# Reading a nanobody interface on a DUF2442 protein

The starting design is a 120-residue nanobody (VHH) that sits against a DUF2442 domain-containing protein from Sulfobacillus, using all three CDR loops and part of its framework.

Target sequence: MHPPTRRIQRVFPIYPTYLLLEFDTGEYRIADFSAEVERGGKLFEPLKQWAFFRQVQVDEDQISIVWPNGLDVDPGVLYVESKPITIRQLMES

Starting design: QVQLQESGGGLVQAGGSLRLSCAASGSTFNIHRMGWYRQAPGKQRELVAAILNDGRTRYANSVKGRFTISRDNAANTVYLQMNSLKPEDTAVYYCNVLKPADGYLLDEYWGQGTQVTVSS

Modelled complex:
């Protein structure tokens, strides 16, 4: 049985390389891109620059996130690999 | 550890068709997304098409209606059918995989690329 398709409603970049994700279920999760940015690579290297990282957007056609260099990340990967967050945790950060 | 092998590139006249293939080997059990990027001389690498495990697809606006991405999960192979080719489609086409890995939210893997040249 495949997990249900996830949809991202909003994305909020958090300095230096975190994303706060609001899913269509109302659930909030945090994705940490620090290791990918440190390792680098063709798609992740530009994310080292905050001015570039913060340009992430939700892509309305596929309900994924995308950066201007064409890096996109599907909601299923983000959901499985991110950490859940509560209102208390969100307010404390 | 994922190794990617592209094939199917070549020289074709405008209006023609090509089919690209990319076979993944190695640690392929958790691949969520496979796709194609392209890079023309003097330009940045751009997404062409992607396909997710659940069958959803994404296309660059410049190729919508002309290119079709598909996936054979049993063979860990992704295909790009390119129809109605134009000279501006000339580029090196790269297979790409994004998947989770130990210590990383996402890991990126690339093939070495296959040249597509569309002559007028």
């Amino acid at each position: 049985m495949h997990p249900p398709t996830r949809r991202i409603q909003r994305v909020f970049p958090i300095y230096p390389t975190y994303l706060l994700l609001e899913f269509d279920t109302g659930e909030y999760r945090i994705a940490d891109f620090s290791a990918e940015v440190e390792r680098g690579g063709k798609l992740f290297e530009p994310l080292k620059q905050w001015a570039f990282f913060r340009q992430v957007q939700v892509d309305e056609d596929q309900i994924s996130i995308v950066w201007p260099n064409g890096l996109d990340v599907d909601p299923g990967v983000l959901y499985v690999e991110s950490k859940p967050i509560t209102i208390r945790q969100l307010m404390e950060s | 550890q994922v190794q990617l092998q592209e094939s199917g590139g070549g020289l074709v006249q405008a209006g023609g068709s090509l089919r690209l293939s990319c076979a993944a080997s190695g640690s392929t059990f958790n691949i969520h997304r496979m796709g194609w990027y392209r890079q023309a001389p003097g330009k940045q690498r751009e997404l062409v098409a992607a396909i997710l495990n659940d069958g959803r697809t994404r296309y660059a606006n410049s190729v919508k209606g002309r290119f079709t991405i598909s996936r054979d999960n049993a063979a860990n192979t992704v295909y790009l059918q390119m129809n109605s080719l134009k000279p501006e489609d000339t580029a090196v086409y790269y297979c790409n995989v994004l998947k989770p890995a130990d210590g990383y939210l996402l890991d990126e893997y690339w093939g070495q690329g296959t040249q597509v040249t569309v002559s007028s």

Numbering runs sequentially along each chain, without an antibody numbering scheme. The binder's CDR3 lies along the target's stretch from F33 to F44, with framework residues Y37 and W110 resting on target L43. Binder R33, R58 and K64 form salt bridges with aspartates on the target.

All structures and binding outcomes here are computed, not measured. Each mutant is compared with the baseline, the best design up to that point.

## 1. L106Y

Problem: Is L106Y expected to be affinity-enhancing or affinity-reducing?

Solution: It is expected to be enhancing. In CDR3, the leucine lies against target F44, V73 and V77, and its backbone hydrogen-bonds to target E36. Tyrosine keeps F44 and V73, moves that backbone bond to target R39 and adds a hydrogen bond to the backbone of target D74. Binder L105 also reaches target F44 and V73, so the gain may come from both the new bond and the neighbour's packing. L106Y enters the baseline.

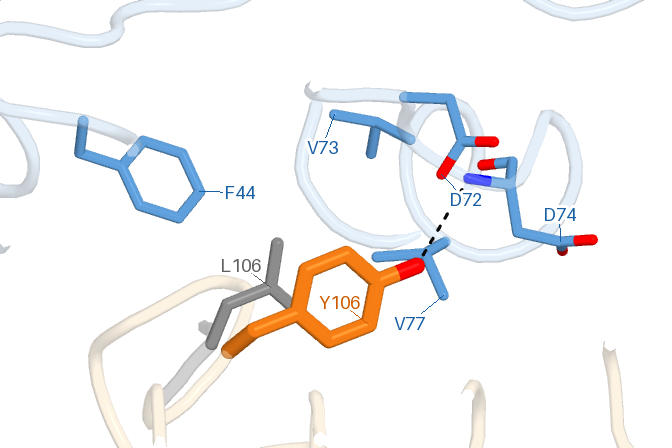
L106Y near target F44, V73, D74 and V77, with the old side chain in gray, the new one in orange and target residues in blue. The close-ups each come from a single predicted structure, whose polar contacts are dashed; some don't hold up in repeat predictions, and the text doesn't count them.

## 2. E108Y

Problem: If I introduce E108Y, does predicted binding go down?

Solution: Yes, it drops sharply. Binder E108, late in CDR3, hydrogen-bonds to the backbone of target K42, L43 and F44. A carboxylate suits such a run of backbone groups, and a bulky ring probably cannot replace it. The mutant has no reliable modelled placement, so its contacts cannot be read. E108 stays.

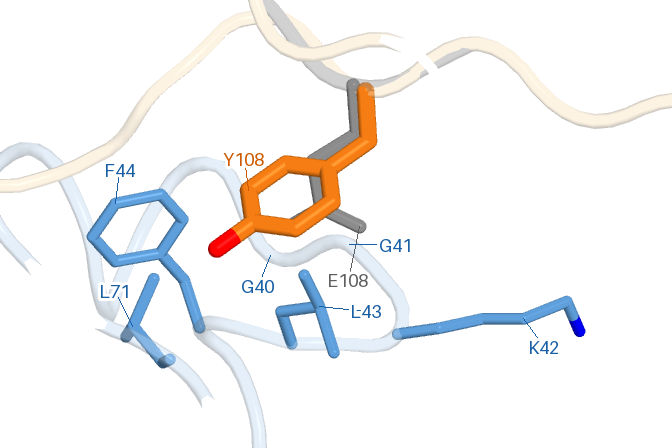
E108Y laid onto the earlier design's pose, beside target G40 to F44 and L71.

## 3. E108I

Problem: If the E108I mutant were made, would it be predicted to lose grip on the target?

Solution: Yes, its predicted grip would loosen greatly. Isoleucine still touches target L43 and F44, but its side chain cannot make the glutamate's hydrogen bonds. Hydrophobic contact alone seems insufficient here, and the baseline stands.

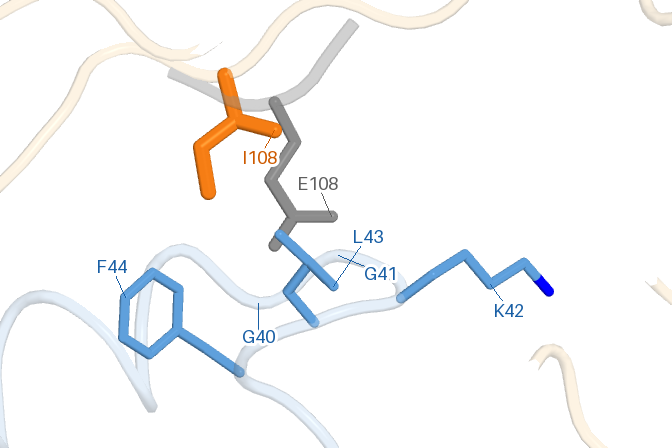
E108I beside target G40 to F44.

## 4. Y104D

Problem: Is this binder's predicted affinity improved by Y104D?

Solution: It appears not; it worsens considerably. The CDR3 tyrosine rests against target A35, E36 and R39. Aspartate forms a salt bridge with R39 but brings a negative charge close to E36, and binder L105 loses target F44 and V73. One salt bridge apparently cannot repay the lost packing and the repulsion. Y104 stays.

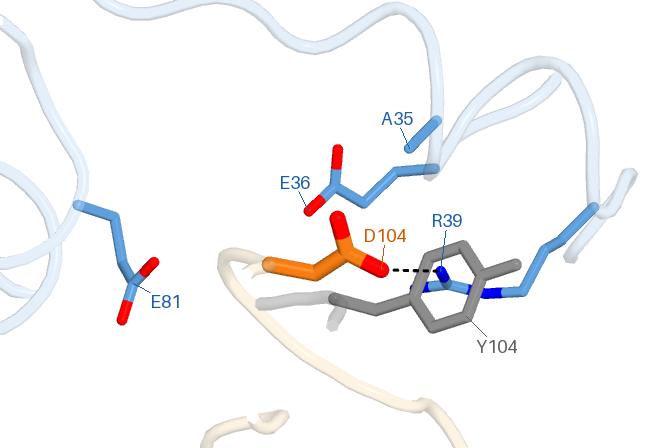
Y104D near target A35, E36, R39 and E81.

## 5. Y106I

Problem: Is Y106I expected to raise affinity or lower it?

Solution: It is expected to raise it. Isoleucine keeps only target F44, giving up the tyrosine's contact with target V73 and both hydrogen bonds, so the local contacts do not explain the gain. The binder shifts, however: its R56 meets target D61, its K64 pairs with target E60, and its Y104 reaches target A31. The new seating may be what helps. Y106I is carried forward.

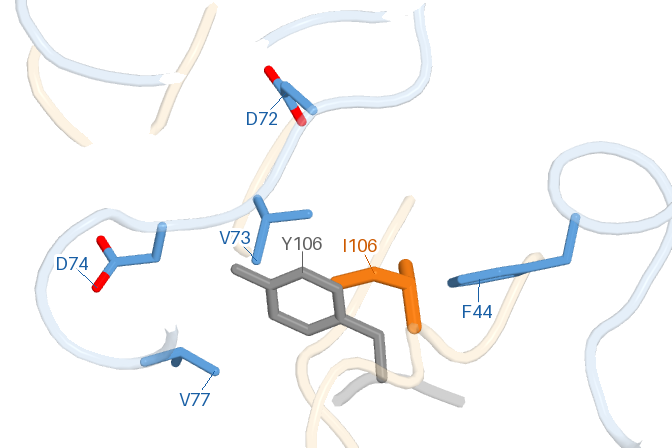
Y106I near target F44, V73, D74 and V77.

## 6. Y104V

Problem: Suppose I introduce Y104V. Does modelled binding fall?

Solution: Yes, steeply. Binder Y104 now nestles among target A31, D32, F33, E36, V77, L78 and E81, and hydrogen-bonds to the backbone of target E81 and S82. Valine touches only target A35, E36 and R39, and the pose moves. It is probably too short for this pocket, and it lacks a hydroxyl. The baseline keeps tyrosine.

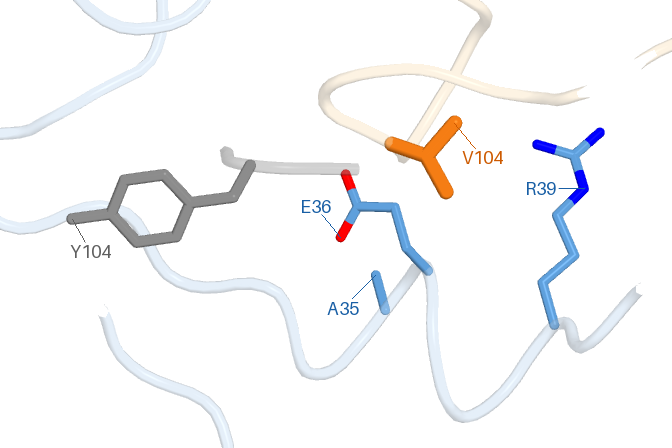
Y104V near target A35, E36 and R39, with the old binder laid onto the new pose.

## 7. D102E/L105G/I106L

Problem: Would a D102E/L105G/I106L mutant be expected to lose its hold on the target?

Solution: No, its hold is expected to tighten. All three edits are in CDR3. Position 102 only grazes target E36 with either acid. Glycine at 105 gives up leucine's packing against target E36 and R39, while leucine at 106 keeps target F44 and adds a backbone hydrogen bond to R39. Binder D107 also gains a salt bridge with R39. Glycine may let the loop settle more closely, but no single edit can be credited. All three enter the baseline.

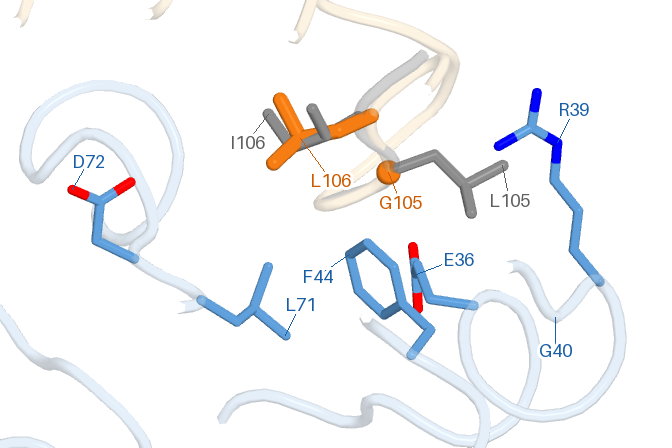
I106L and L105G near target E36, R39, G40 and F44.

## 8. R58N

Problem: Does R58N improve this binder in the predictions?

Solution: It appears not; predicted binding worsens. In CDR2, binder R58 forms salt bridges with target D59 and D61. Asparagine, shorter and neutral, makes no lasting contact, which suggests that this acidic loop favors a long, positive partner. R58 stays.

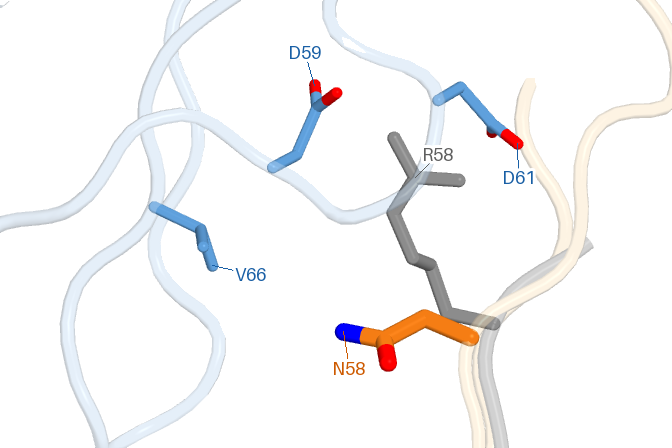
R58N near target D59, D61 and V66.

## 9. G103Y

Problem: Should we expect G103Y to enhance affinity or reduce it?

Solution: A large reduction is expected. This CDR3 glycine only brushes target E36, V77 and E81. Tyrosine finds no stable partner, and binder R56 loses its salt bridge with target D59. The contacts explain little, though the loop may need glycine's small size or backbone freedom next to binder Y104. The edit is dropped.

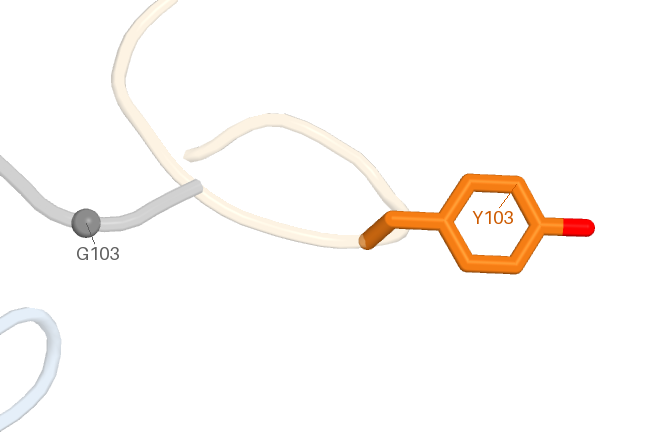
G103Y, with the old binder laid onto the new pose and no target residue close enough to be drawn.

## 10. G105F

Problem: If I make G105F, does computed binding go down?

Solution: Yes, it drops. Where glycine hardly meets the target, phenylalanine lies against target A35, E36 and R39. Yet binder L106 loses its backbone bond to R39, and binder Y104 trades target V73 for V77. The added bulk seems to unsettle its neighbours, so G105 stays.

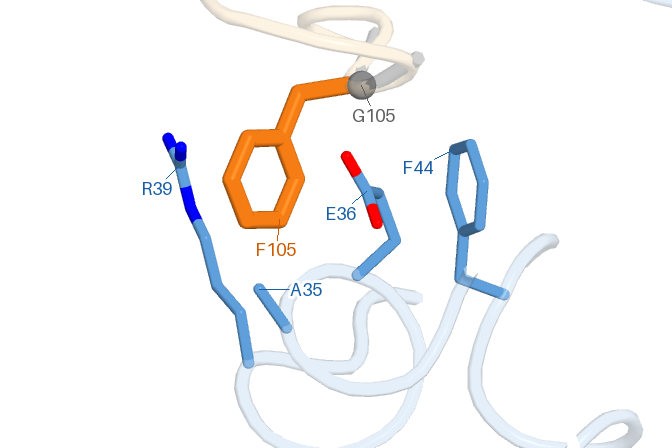
G105F near target A35, E36, R39 and F44.

## 11. A101E/Y104N/D107W

Problem: If A101E/Y104N/D107W were made, would its modelled grip loosen?

Solution: Yes, it is predicted to loosen greatly. In CDR3, position 101 goes from skimming target R39 to having no consistent contact. Asparagine at 104 leaves the tyrosine's pocket and makes only a backbone bond to R39, while tryptophan at 107 replaces a salt bridge to R39 with packing. The pose shifts too. Losing Y104 is a likely cause, given the earlier mutants, but the effects cannot be separated. None is kept.

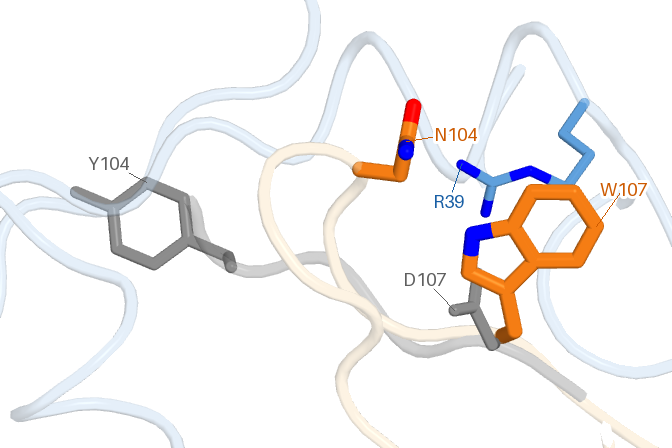
Y104N and D107W near target R39, with the old binder laid onto the new pose.

## 12. L98K

Problem: Is this binder predicted to be improved by L98K?

Solution: It appears not; predicted binding is much worse. Binder L98, near the start of CDR3, rests on target L43, as do binder Y37 and W110. With lysine, no dependable pose emerges. A charge is plausibly unwelcome in this hydrophobic cluster, and L98 stays.

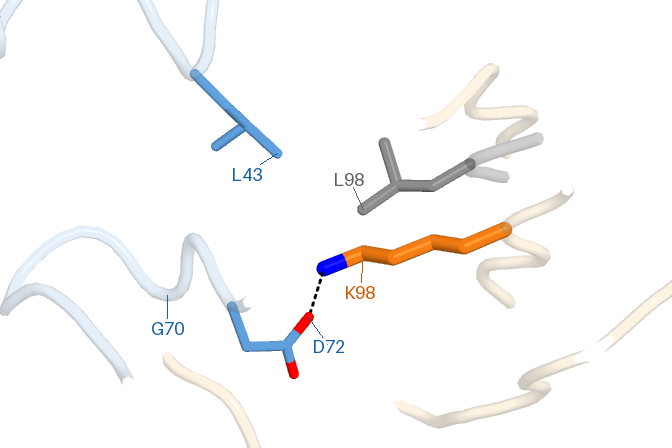
L98K near target L43, G70 and D72.

## 13. R58K

Problem: Is R58K expected to be affinity-enhancing or affinity-reducing?

Solution: It is expected to be neither. Lysine keeps the salt bridge with target D59 and loses the one with target D61. Set beside R58N, this suggests that one positive charge reaching the acidic loop is enough at this position. With no clear gain, the baseline keeps arginine.

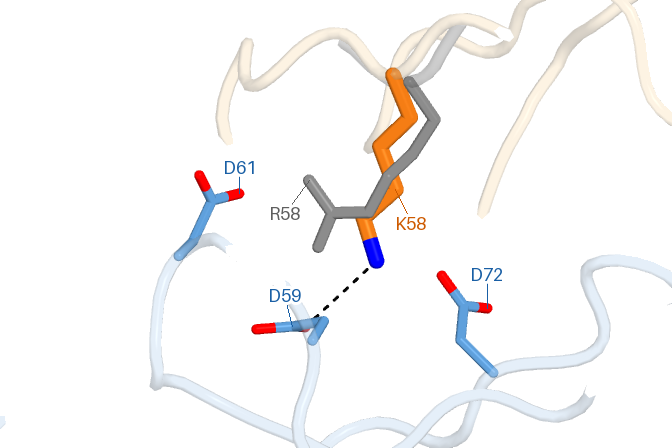
R58K near target D59, D61 and D72.

## 14. Y104K

Problem: So if I introduce Y104K, does predicted binding decline?

Solution: Yes, by a wide margin. Lysine forms a salt bridge with target D32 and touches target A35, but abandons the tyrosine's contacts with target F33, V73, L78 and E81. The binder shifts, and its H32 loses a hydrogen bond to target D72. Charge pairing again seems a poor substitute for a ring that fills the pocket. Y104 stays.

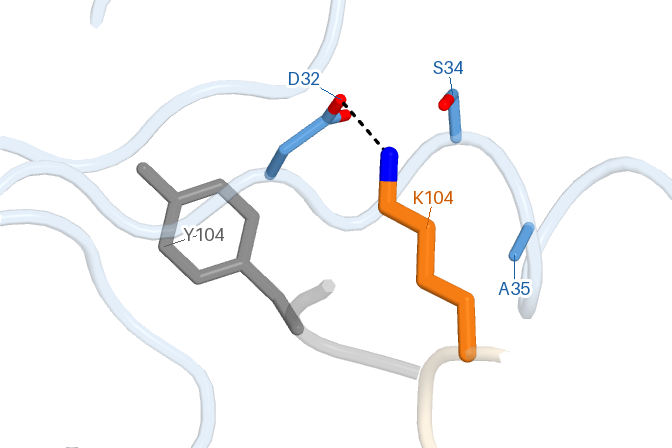
Y104K near target D32, S34 and A35, with the old binder laid onto the new pose.

## 15. L98V

Problem: Would the L98V mutant be predicted to lose grip on the target?

Solution: No, its predicted grip stays about the same. The shorter valine only just reaches target L43, where leucine sits snugly. Together with L98K, this suggests that being nonpolar matters more here than close packing. The baseline is unchanged.

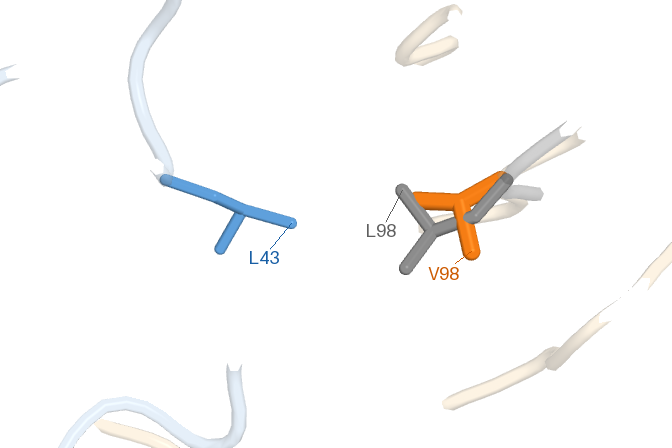
L98V beside target L43.

## 16. R56K/G103D/Y104K

Problem: Is the binder's modelled affinity improved by R56K/G103D/Y104K?

Solution: It appears not; it worsens markedly. In CDR2, lysine at 56 preserves the arginine's salt bridges with target D59 and D61 and its contact with target I63. Aspartate at 103 loses glycine's faint contacts, and lysine at 104 again leaves the pocket to pair with target D32. Y104K alone gives a large predicted loss, so the other two edits cannot be judged here. All three are set aside.

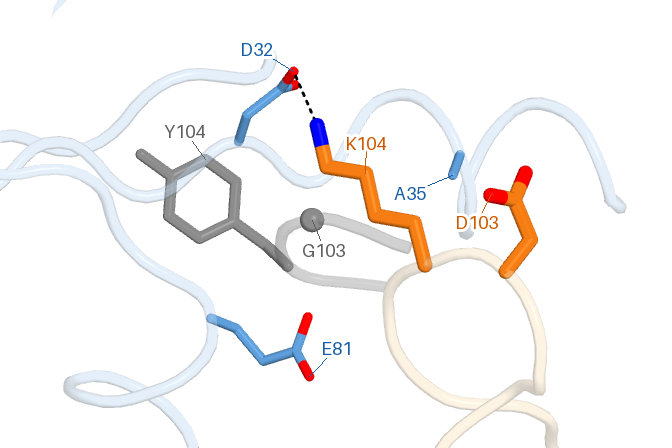
Y104K and G103D near target D32, A35 and E81, with the old binder laid onto the new pose.

## 17. E108Q

Problem: Is E108Q expected to strengthen binding or weaken it?

Solution: It is expected to weaken it greatly. Glutamine keeps the hydrogen bonds to the backbone of target K42 and L43, but has no charge and loses packing against target G41 and K42. Binder L106 and D107 also lose their links to target R39, although binder E102 gains one. Since tyrosine and isoleucine fare badly too, the negative charge itself probably matters, perhaps by strengthening those backbone bonds. E108 stays.

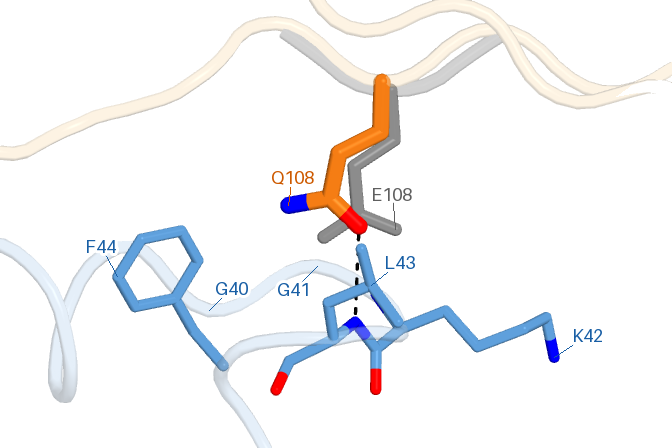
E108Q beside target G40 to F44.

## The best design and what the target wants

The best design is the baseline reached with mutant 7, and its sequence is: QVQLQESGGGLVQAGGSLRLSCAASGSTFNIHRMGWYRQAPGKQRELVAAILNDGRTRYANSVKGRFTISRDNAANTVYLQMNSLKPEDTAVYYCNVLKPAEGYGLDEYWGQGTQVTVSS

Its modelled interface is confident, and it is predicted to bind far better than the start. Because position 106 passes through tyrosine and isoleucine and returns to leucine, the only net edits are D102E/L105G.

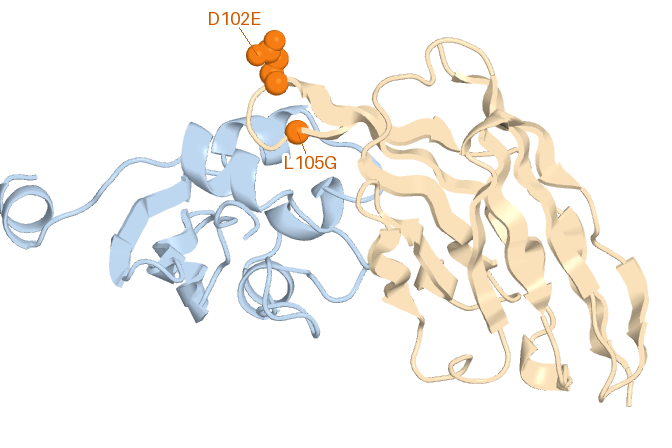
The whole final complex, with the target in pale blue, the binder in pale orange and the side chains that differ from the start as orange spheres.

The predictions favor two CDR3 anchors above all. One is tyrosine at binder position 104, filling the pocket lined by target F33, V73 and L78 and bonding to the backbone of target E81 and S82. The other is glutamate at 108, facing the backbone of target K42 and L43.

Around these, the predictions favor glycine at binder positions 103 and 105, a hydrophobic residue at 106 against target F44, and leucine or valine at 98 by target L43. Arginine or lysine at 58 suits the target's acidic loop at D59. Binder R33, R56, K64 and D107 add salt bridges, though none is tested alone.

The changes to avoid, by the same predictions, are a small or charged residue at 104, a neutral one at 108, an aromatic ring at 103 or 105, lysine at 98, and loss of the positive charge at 58.